Interviewer: A glutamate sits among arginines on one helix of our target, a polyketide cyclase/dehydrase and lipid transport protein from Actinomycetes. The binder facing it is an antibody Fv.

The target sequence is: MRFRDCAVPEGTGLATFRDGSPYLNSSAVEVDLPAGVAVTAPDLARAALARPNLVPERLQPVADALTRVQGVLFKPFGLEPNTSHRKRAMPELATGNRFGPWQVYSVEDGEVVMGDTDPLWDYRVSFLVTGSIARLGVVLRARNKPGEIYYRMMRRMQQRMLRDALERGLQTVAAEAPEAPIADEAR

The starting binder is: VH: QVQLVQSGAEVKKPGSSVKVSCKASGYKMHKVDVNWVRQAPGQGLEWMGRIFQLIDSRDYNGKFKGRVTITADKSTSTAYMELSSLRSEDTAVYYCARLNPDQFAIDYWGQGTLVTVSS VL: DIVMTQTPLSLPVTPGEPASISCRSSKSLLGPLGYTDFYWYLQKPGQSPQLLIYQYFNRFSGVPDRFSGSGSGTDFTLKISRVEAEDVGVYYCAQALFGLYTFGGGTKVEIK

Predicted starting complex, target first:
């Protein structure tokens, strides 16, 4: 399939974060959607992040405590607190909420900006849908030398991680062109 | 109800090709992965490849590079796996299976198609 | 390439007793957005495989609670707290990092 590496588009919320200070990395991936497929950035973000918990049960008490403080020690390894022991309402994807591993910074039909600030990094992740193009981008700043070194070790995988995340989101969110009605946002 | 129904058993000569079909019902096949997995007699499971038809995304197991072609037809909700240049070690049961996007896991499998390659 | 190594290859069991199956990946399975794409499947005699555990410890719908998954980045375990006669078959671990599947070699569970 034709995923393409691309720059963070100008005029986006992610670009505003990119331009606010020097950064270690700014990159995105994009893919063309079939004609008439109606996908919004919020729906794509929900689909990509609405997943089962990722923290081993034996570590859950530790992860819960760290999540209340910062959640930082597990996030660089892609782990999140196991929520199956705690029946929680699914949080709304809305500015100010935490959704999946990340804080939500903005929600618009064409762009959702998420991310976090932790001891090693300050970063934002954006789901962007413009016309028939879906994108997923990241802008990351290292806050210290250990953060810079660790990110440089991991960055070779980043574009593959972005492509996989975007593709996973699309698998649960799609509308077919011939049957697609007028989208609700057209009101 | 999700169902995956595969084409019938085939007997093939070495050097020929086989095309196995997998018809899906009870869900929209083009919106999630269709995976192909084979199992030689008395052996374990071996992943062959996948297709995500919505964006025409495909991946193949490098072991089969150049011999496997996976396609799908949205209008008939049917996926196909074609294996070319058949060898005796390609004798196996071939399964199609869908990805469940809620768990990101293969949850439903076809009944399997026995392909026998004999000289 | 990721290699999945299962042990044991054969596991004779007595009904009512616990059983444990191990699986080790050659590389960490930590994926994008924090996913760990690790699974357990059961293939009963004459049947297609069926999903037991997804994302390394979540039971699939309809799977009895006597099955549990555990593990970390490279080492994973399936436990059956009380084996029943219907649990016989071949158990496979699997990984799907970046959507690319690799299965373990299988563990045949059979009644003594």
């Amino acid at each position: 399939m034709r995923f393409r590496d691309c720059a963070v588009p100008e005029g986006t919320g992610l670009a505003t974060f990119r331009d606010g200070s020097p950064y270690l990395n700014s990159s995105a991936v994009e893919v063309d959607l079939p004609a008439g497929v109606a996908v919004t950035a919020p729906d794509l973000a929900r689909a990509a992040l609405a997943r089962p918990n990722l923290v081993p049960e034996r570590l859950q008490p530790v992860a819960d405590a760290l999540t209340r403080v910062q959640g930082v020690l597990f996030k660089p390894f892609g782990l999140e607190p196991n929520t199956s022991h705690r029946k929680r309402a699914m949080p709304e994807l809305a500015t100010g909420n935490r959704f999946g591993p990340w804080q939500v910074y903005s929600v618009e039909d064409g762009e959702v900006v998420m991310g976090d600030t932790d001891p090693l990094w300050d970063y934002r992740v954006s789901f962007l849908v413009t016309g028939s193009i879906a994108r997923l981008g990241v802008v990351l700043r290292a806050r210290n030398k250990p953060g810079e070194i660790y990110y440089r070790m991991m960055r070779r995988m980043q574009q593959r991680m972005l492509r996989d995340a975007l593709e996973r989101g699309l698998q649960t969110v799609a509308a077919e062109a011939p049957e697609a009605p007028i989208a609700d946002e057209a009101r | 109800q999700v169902q995956l129904v595969q084409s019938g058993a085939e007997v093939k000569k070495p050097g020929s090709s086989v095309k196995v079909s997998c018809k899906a019902s009870g869900y929209k096949m083009h919106k999630v992965d269709v995976n192909w997995v084979r199992q030689a007699p008395g052996q374990g499971l071996e992943w062959m490849g996948r297709i995500f038809q919505l964006i025409d995304s495909r991946d193949y197991n490098g072991k089969f590079k150049g011999r496997v072609t996976i396609t799908a037809d949205k209008s008939t909700s049917t996926a196909y796996m074609e294996l070319s240049s058949l060898r005796s070690e390609d004798t196996a049961v071939y399964y199609c299976a869908r990805l469940n996007p809620d768990q990101f896991a293969i949850d439903y499998w076809g009944q399997g198609t026995l392909v026998t390659v004999s000289s | 390439d990721i290699v999945m190594t299962q042990t044991p290859l054969s596991l004779p069991v007595t009904p009512g007793e616990p059983a444990s199956i191990s699986c080790r990946s050659s590389k960490s399975l930590l994926g994008p957005l924090g996913y760990t794409d690790f699974y357990w499947y059961l293939q009963k005699p004459g049947q297609s495989p069926q999903l037991l555990i997804y994302q390394y410890f979540n039971r699939f719908s309809g799977v009895p609670d006597r099955f549990s998954g555990s593990g970390s980045g490279t080492d994973f375990t399936l436990k059956i707290s009380r084996v029943e006669a219907e649990d016989v078959g071949v158990y496979y671990c699997a990984q799907a990092l970046f959507g690319l599947y690799t299965f373990g070699g299988g563990t045949k569970v059979e009644i003594k």

How does the binder meet that glutamate?

Designer: Target Glu167 forms a salt bridge with HC Arg50 and a hydrogen bond with HC Ser57. HC and LC mark the binder's heavy and light chains, and residues without either label are the target's. Numbering is sequential along each chain. Every structure here, and every gain, loss or tie in binding, is a computational estimate rather than a measurement.

Interviewer: If we swap in HC S57Y with LC G34A and F98Y, does the binder hold on any differently?

Designer: Yes, it is predicted to lose much of its hold. Originally, HC Ser57 bonds to Glu167, LC Gly34 grazes the target, and LC Phe98 lies against Met157, Arg160, Met161 and Asp164. The variant cannot be placed reliably, so its contacts are unknown. All three side chains grow, which makes crowding plausible.

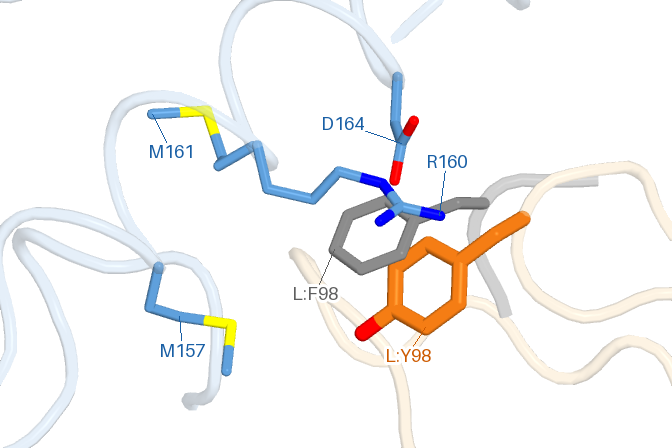
LC F98Y is shown with target Met157, Arg160, Met161 and Asp164, the old side chain gray, the new one orange and target residues blue. These views use one predicted model apiece and draw its polar contacts as dashes; the discussion ignores those that don't recur across predictions.

Interviewer: What happens to affinity with HC L54Y plus LC Y54A and F98N?

Designer: Predicted affinity falls sharply. HC Leu54 normally rests on Pro34, while LC Tyr54, in the framework, has no consistent partner. No dependable complex emerges after the mutations. A small, polar asparagine probably cannot cover the methionines as LC Phe98 does, but its share of the loss is uncertain.

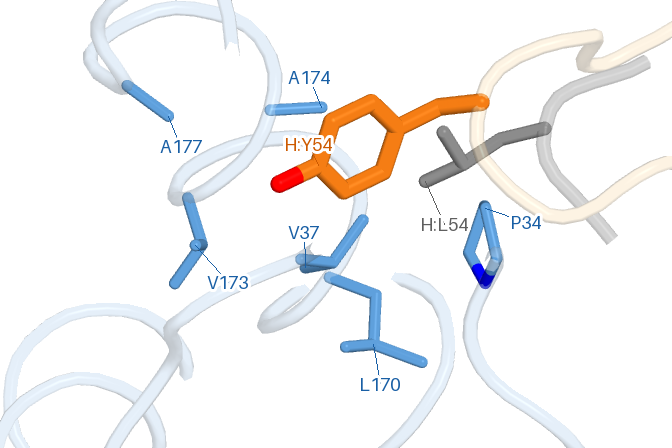
HC L54Y is shown near target Pro34, Val37 and Leu170.

Interviewer: Judge HC I55L with LC L33F: does binding drop?

Designer: No, predicted binding climbs, and this becomes the working design. HC Leu55 keeps the isoleucine's contacts with Phe3, Val31 and Leu170, though not Glu167. LC Phe33 retains Ala48, Leu49, Trp102 and Ala165 and adds Phe77 and Gly78, so the ring may fill this hydrophobic patch better. The binder also shifts, bringing HC Ser57 against Phe3 and into a hydrogen bond with Arg163. Either mutation could be responsible.

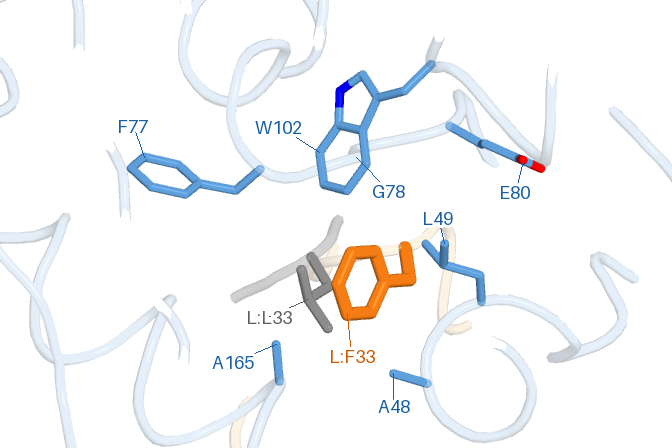
LC L33F is shown among target Leu49, Phe77, Gly78 and Trp102.

Interviewer: Suppose we introduce HC P101N with LC F33M and F57N. What happens to binding?

Designer: Computed binding decreases greatly. HC Pro101 rests on Ala175, which asparagine only skims. LC Met33 keeps just Leu49 and Trp102 from the ring's patch, and LC Asn57 gives up the phenylalanine's contacts with Leu54, Val55 and Pro56. Thinner nonpolar packing at all three positions is the likely cost.

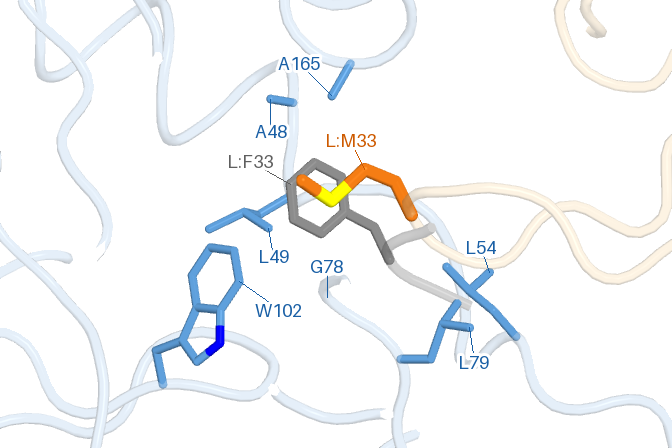
LC F33M is shown with target Ala48, Leu49, Trp102 and Ala165.

Interviewer: Does HC S57G with LC G31V and N58G strengthen or weaken the complex?

Designer: It weakens the modelled complex severely. Glycine lacks the hydroxyl of HC Ser57, and the hydrogen bonds to Arg163 and Glu167 disappear. LC position 31 trades a glancing contact with Leu79 for one with Arg58, and LC position 58 has no stable partner either way. The serine is the most obvious suspect, though it is not changed alone.

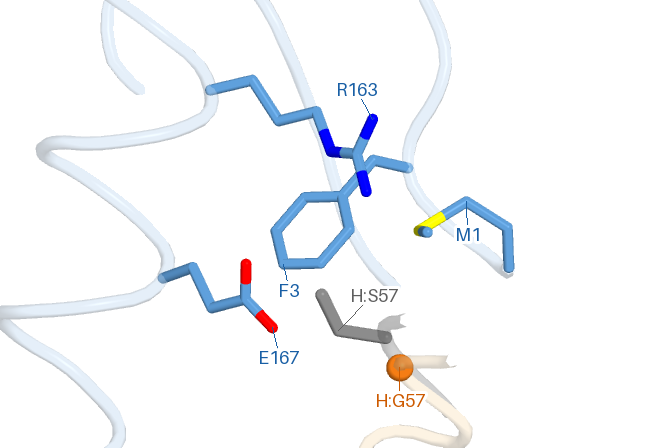
HC S57G is shown beside target Phe3, Arg163 and Glu167.

Interviewer: With HC H30Y and LC Y56I and F57Y, does the binder hold on differently?

Designer: Not really; the predicted hold is about the same, so the working design stays. HC Tyr30 bonds to Glu179, which histidine only brushes, and LC Ile56 sits more firmly on Asn82. LC Tyr57 keeps Val55 and Pro56 while exchanging Leu54 for Leu59. Losses elsewhere, between HC Asp56 and Arg2 and between LC Phe33 and Phe77, may offset the gains.

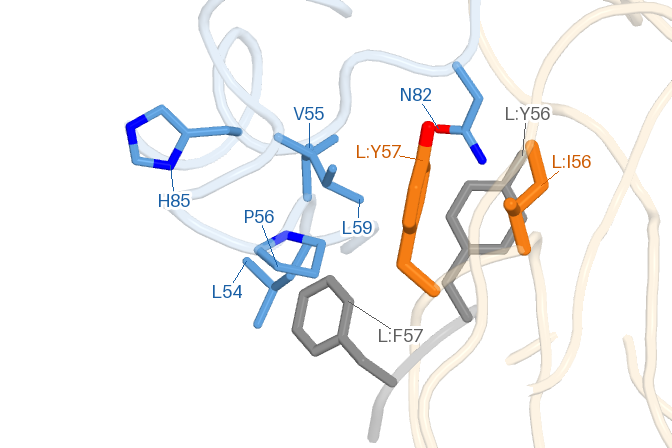
LC F57Y and Y56I are shown with target Val55, Pro56, Leu59 and Asn82.

Interviewer: What happens to affinity when HC D33N is introduced?

Designer: Predicted affinity holds steady, and the mutation is not kept. HC Asp33 lies near the similarly charged Glu167 but hydrogen-bonds to Gln171. Neutral asparagine removes the repulsion and also loses that bond, so the two effects may cancel.

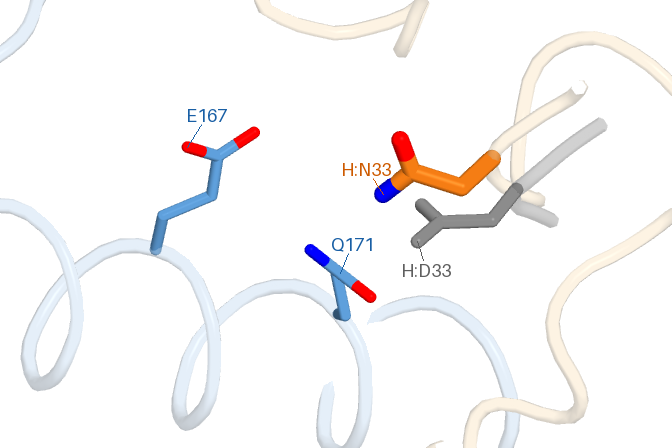
HC D33N is shown next to target Glu167 and Gln171.

Interviewer: Judge the LC S28L, T36V and F57Y variant: does binding drop?

Designer: No, it stays about level in the prediction, and the working design is unchanged. LC Leu28 forfeits the serine's hydrogen bond to Gln70, while LC Val36 picks up Asn82. LC Tyr57 keeps only Leu54 of the ring's former partners. Tyrosine there again accompanies a neutral result, suggesting that another aromatic is tolerated.

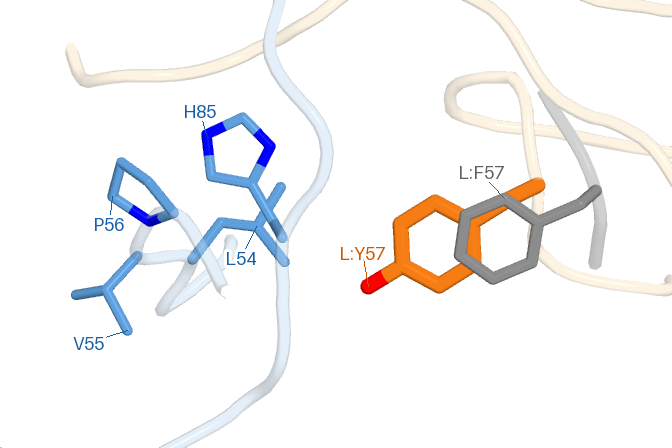
LC F57Y is shown with target Leu54, Val55 and Pro56.

Interviewer: Say we introduce LC G31F. What happens to binding?

Designer: Predicted binding increases, and the mutation joins the working design. Glycine merely grazes Leu79, whereas the new ring reaches Met157, whose flexible, sulfur-containing side chain suits an aromatic partner. The binder repositions too: HC Leu55 gains Pro34 and Glu167, while LC Tyr35 lets go of Ala48 and Arg51. This mutation earns the credit, though part of its benefit may come through that movement.

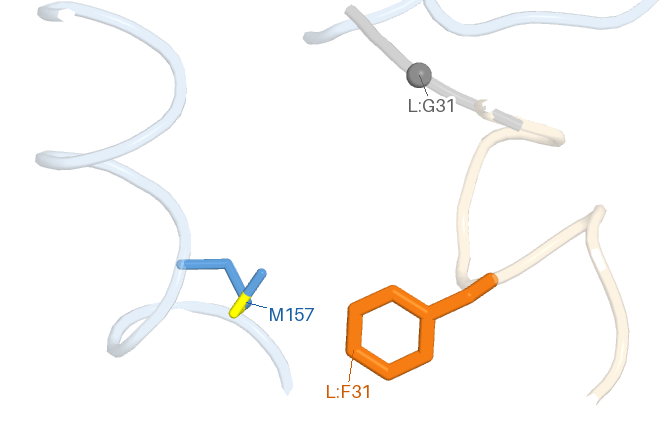
LC G31F is shown with target Met157, the previous binder superimposed on the new pose.

Interviewer: Does HC F52N with LC F33M strengthen or weaken the complex?

Designer: It is predicted to weaken it. HC Phe52 lies across Glu167 and Gln171, which asparagine hardly reaches. LC Phe33, now against Phe74 and Met161, becomes a methionine touching Trp102 and Met161. Even polar side chains offer carbon surface to a ring, so losing that cover on the helix may matter, as may the LC change.

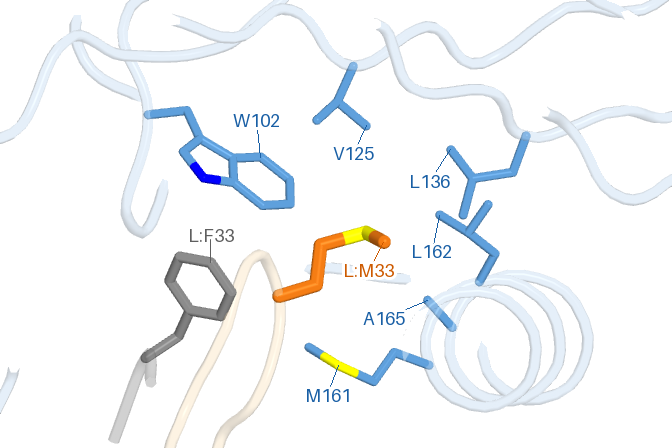
LC F33M is shown near target Trp102, Met161 and Ala165, the previous binder superimposed on the new pose.

Interviewer: If we swap in HC F52E and D56S with LC G34Y, does the hold change?

Designer: Yes, the expected hold is far weaker. Beforehand, HC Phe52 covers Glu167 and Gln171, HC Asp56 touches Met1, and LC Gly34 has no regular partner. The variant yields no trustworthy arrangement, so I can only infer that glutamate might be repelled by Glu167, or that tyrosine might distort a loop that needs glycine.

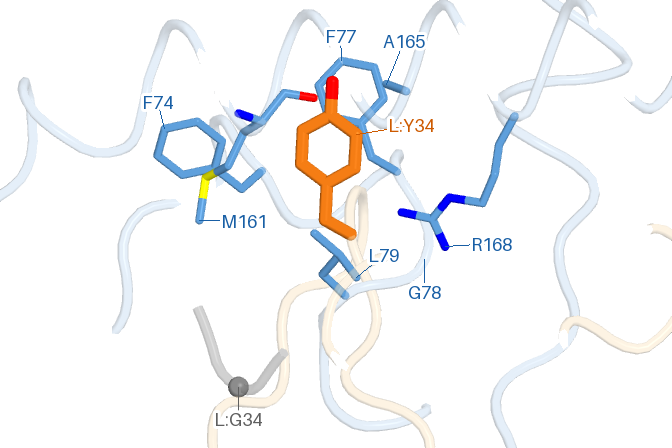
LC G34Y is shown near target Phe77, Leu79 and Met161, the variant superimposed on the earlier pose.

Interviewer: What happens to affinity with LC Y56D and F57M?

Designer: Computed affinity falls steeply. In the working design, LC Tyr56 skims Asn53 and Leu54, and LC Phe57 rests on Pro56. The variant's placement is too uncertain to give contacts. Removing both rings and adding a charge probably suits this largely nonpolar target loop poorly.

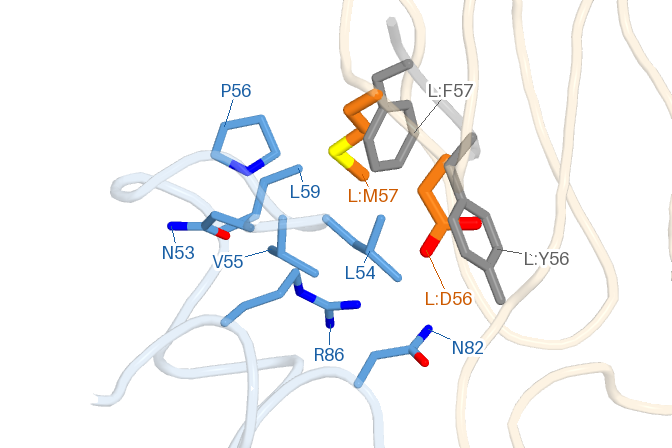
LC Y56D and F57M are shown with target Asn53, Leu54, Val55 and Pro56.

Interviewer: Judge HC L54I with LC Y35H and N58I: does binding drop?

Designer: Yes, predicted binding drops a long way. HC Leu54 contacts Pro34, but LC Tyr35 has no stable contact by now, and LC Asn58 only brushes target Leu54. With no reliable structure for the variant, the contacts do not explain so large a loss.

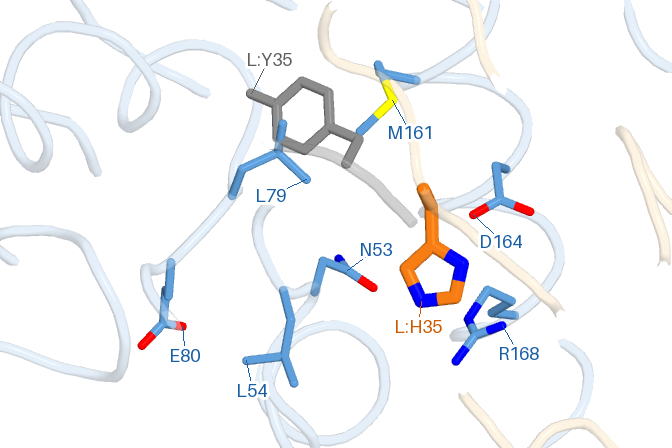
LC Y35H is shown near target Asn53, Leu54, Asp164 and Arg168.

Interviewer: Suppose we introduce HC F104T and D107E with LC P32F. What happens to binding?

Designer: Binding increases in the prediction, and all three enter the working design. LC Pro32 only grazes Met154, whereas phenylalanine settles on Met157. HC Thr104 gives up the old ring's contact with Arg168, and HC position 107 remains without a partner. As the binder shifts, LC Phe57 gains Arg58 and Leu59, and the HC Lys31 backbone bonds to Gln171. Better overall seating may be the reason, but no one mutation can claim it.

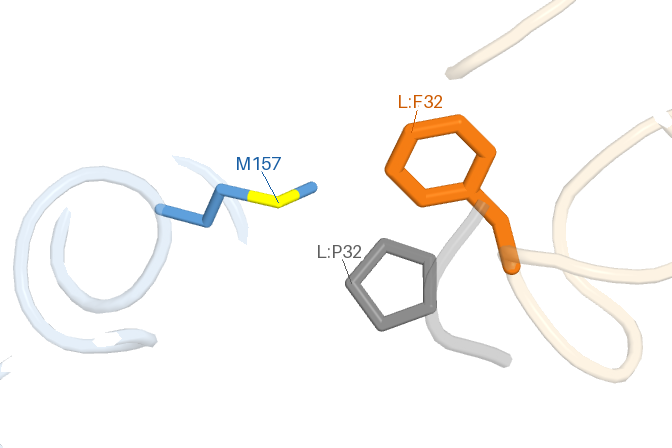
LC P32F is shown with target Met157, the previous binder superimposed on the new pose.

Interviewer: Does LC F57S strengthen or weaken the complex?

Designer: It greatly weakens the predicted complex. The ring lies against Pro56, Arg58 and Leu59, and serine keeps none of them. The binder moves, also separating LC Phe32 from Met157 and HC Leu55 from Glu167. Because this mutation comes alone, it is good evidence that the ring matters, probably by bracing the wider interface.

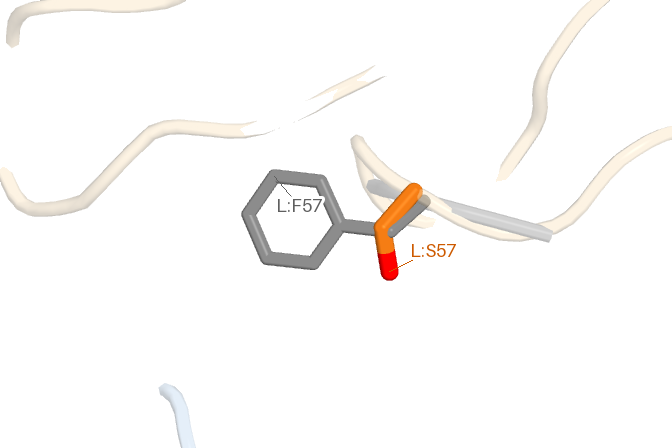
LC F57S is shown with the previous binder superimposed on the new pose and no target residue near enough to draw.

Interviewer: If we swap in HC L99F, does the binder hold on any differently?

Designer: Not really; the modelled hold is much as before, so leucine stays. It scarcely reaches Arg168, and phenylalanine finds no lasting contact. Extra hydrophobic bulk seems to offer little where it does not meet the target.

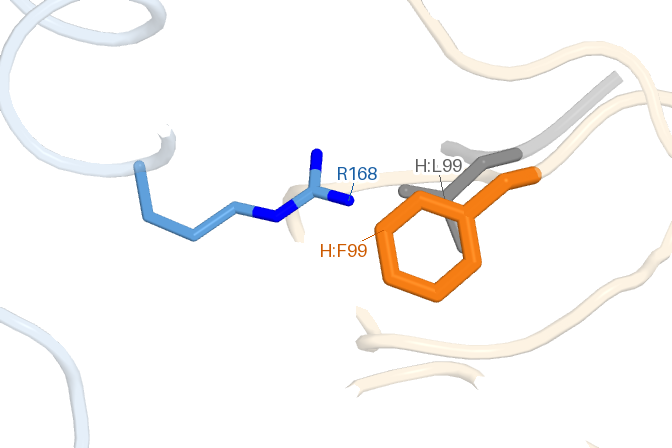
HC L99F is shown near target Arg168.

Interviewer: What happens to affinity with HC S57G and LC F31Y?

Designer: Predicted affinity falls heavily. LC Phe31 now only skims Gln70, while tyrosine makes a backbone hydrogen bond to it and rests on Leu79. However, HC Gly57 loses the serine's bonds to Arg163 and Glu167 and most of its contact with Phe3. Both variants carrying HC S57G fare much worse, which implicates that mutation without isolating it.

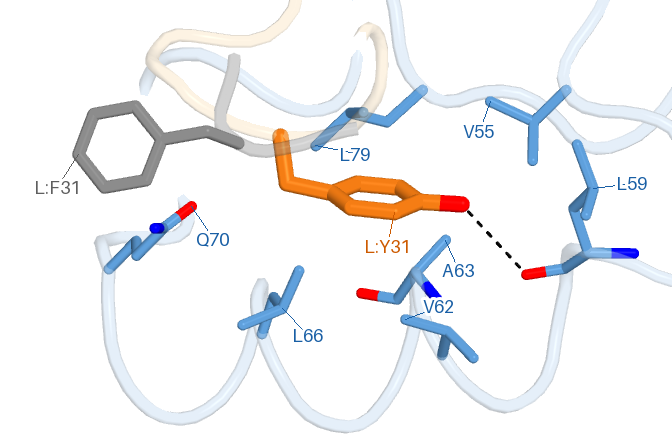
LC F31Y is shown among target Val62, Leu66, Gln70 and Leu79.

Interviewer: Which design comes out best overall?

Designer: The one carrying HC I55L, F104T and D107E with LC G31F, P32F and L33F. It is predicted to bind far better than the start, with a confidently modelled interface.

Its sequence is: VH: QVQLVQSGAEVKKPGSSVKVSCKASGYKMHKVDVNWVRQAPGQGLEWMGRIFQLLDSRDYNGKFKGRVTITADKSTSTAYMELSSLRSEDTAVYYCARLNPDQTAIEYWGQGTLVTVSS VL: DIVMTQTPLSLPVTPGEPASISCRSSKSLLFFFGYTDFYWYLQKPGQSPQLLIYQYFNRFSGVPDRFSGSGSGTDFTLKISRVEAEDVGVYYCAQALFGLYTFGGGTKVEIK

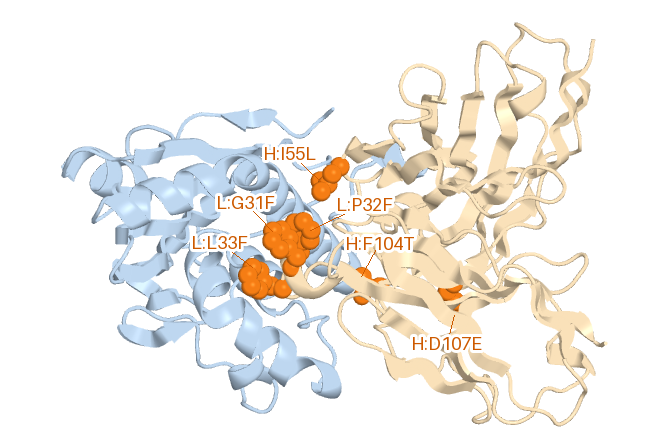
The whole final complex is shown with the target pale blue, the binder pale orange and side chains that differ from the start as orange spheres.

Interviewer: What does this target want from a binder?

Designer: The predictions favor polar partners for its charged helix, with hydrophobic packing on either side. HC Arg50 pairs with Glu167, HC Asp59 with Arg160 and Arg163, and HC Asp33 with Arg168, while the small HC Ser57 bridges Arg163 and Glu167. Beside them, HC Phe52 covers Glu167 and Gln171, and leucines at HC 54 and 55 together meet Phe3, Pro34 and Leu170.

On the light chain, they favor aromatics: LC Phe57 against Pro56, Arg58 and Leu59, and LC Phe32 and Phe98 around Met157. Phenylalanine at LC 31 helps on its own and at LC 33 arrives with a gain, though neither remains a main contact.

They argue most directly against a small polar residue at LC 57, where tyrosine appears acceptable. Combined mutations also caution against replacing HC Ser57, HC Phe52, LC Phe33, LC Gly34 or LC Phe98. A new hydrogen bond at the edge is not expected to make up for losing the central contacts.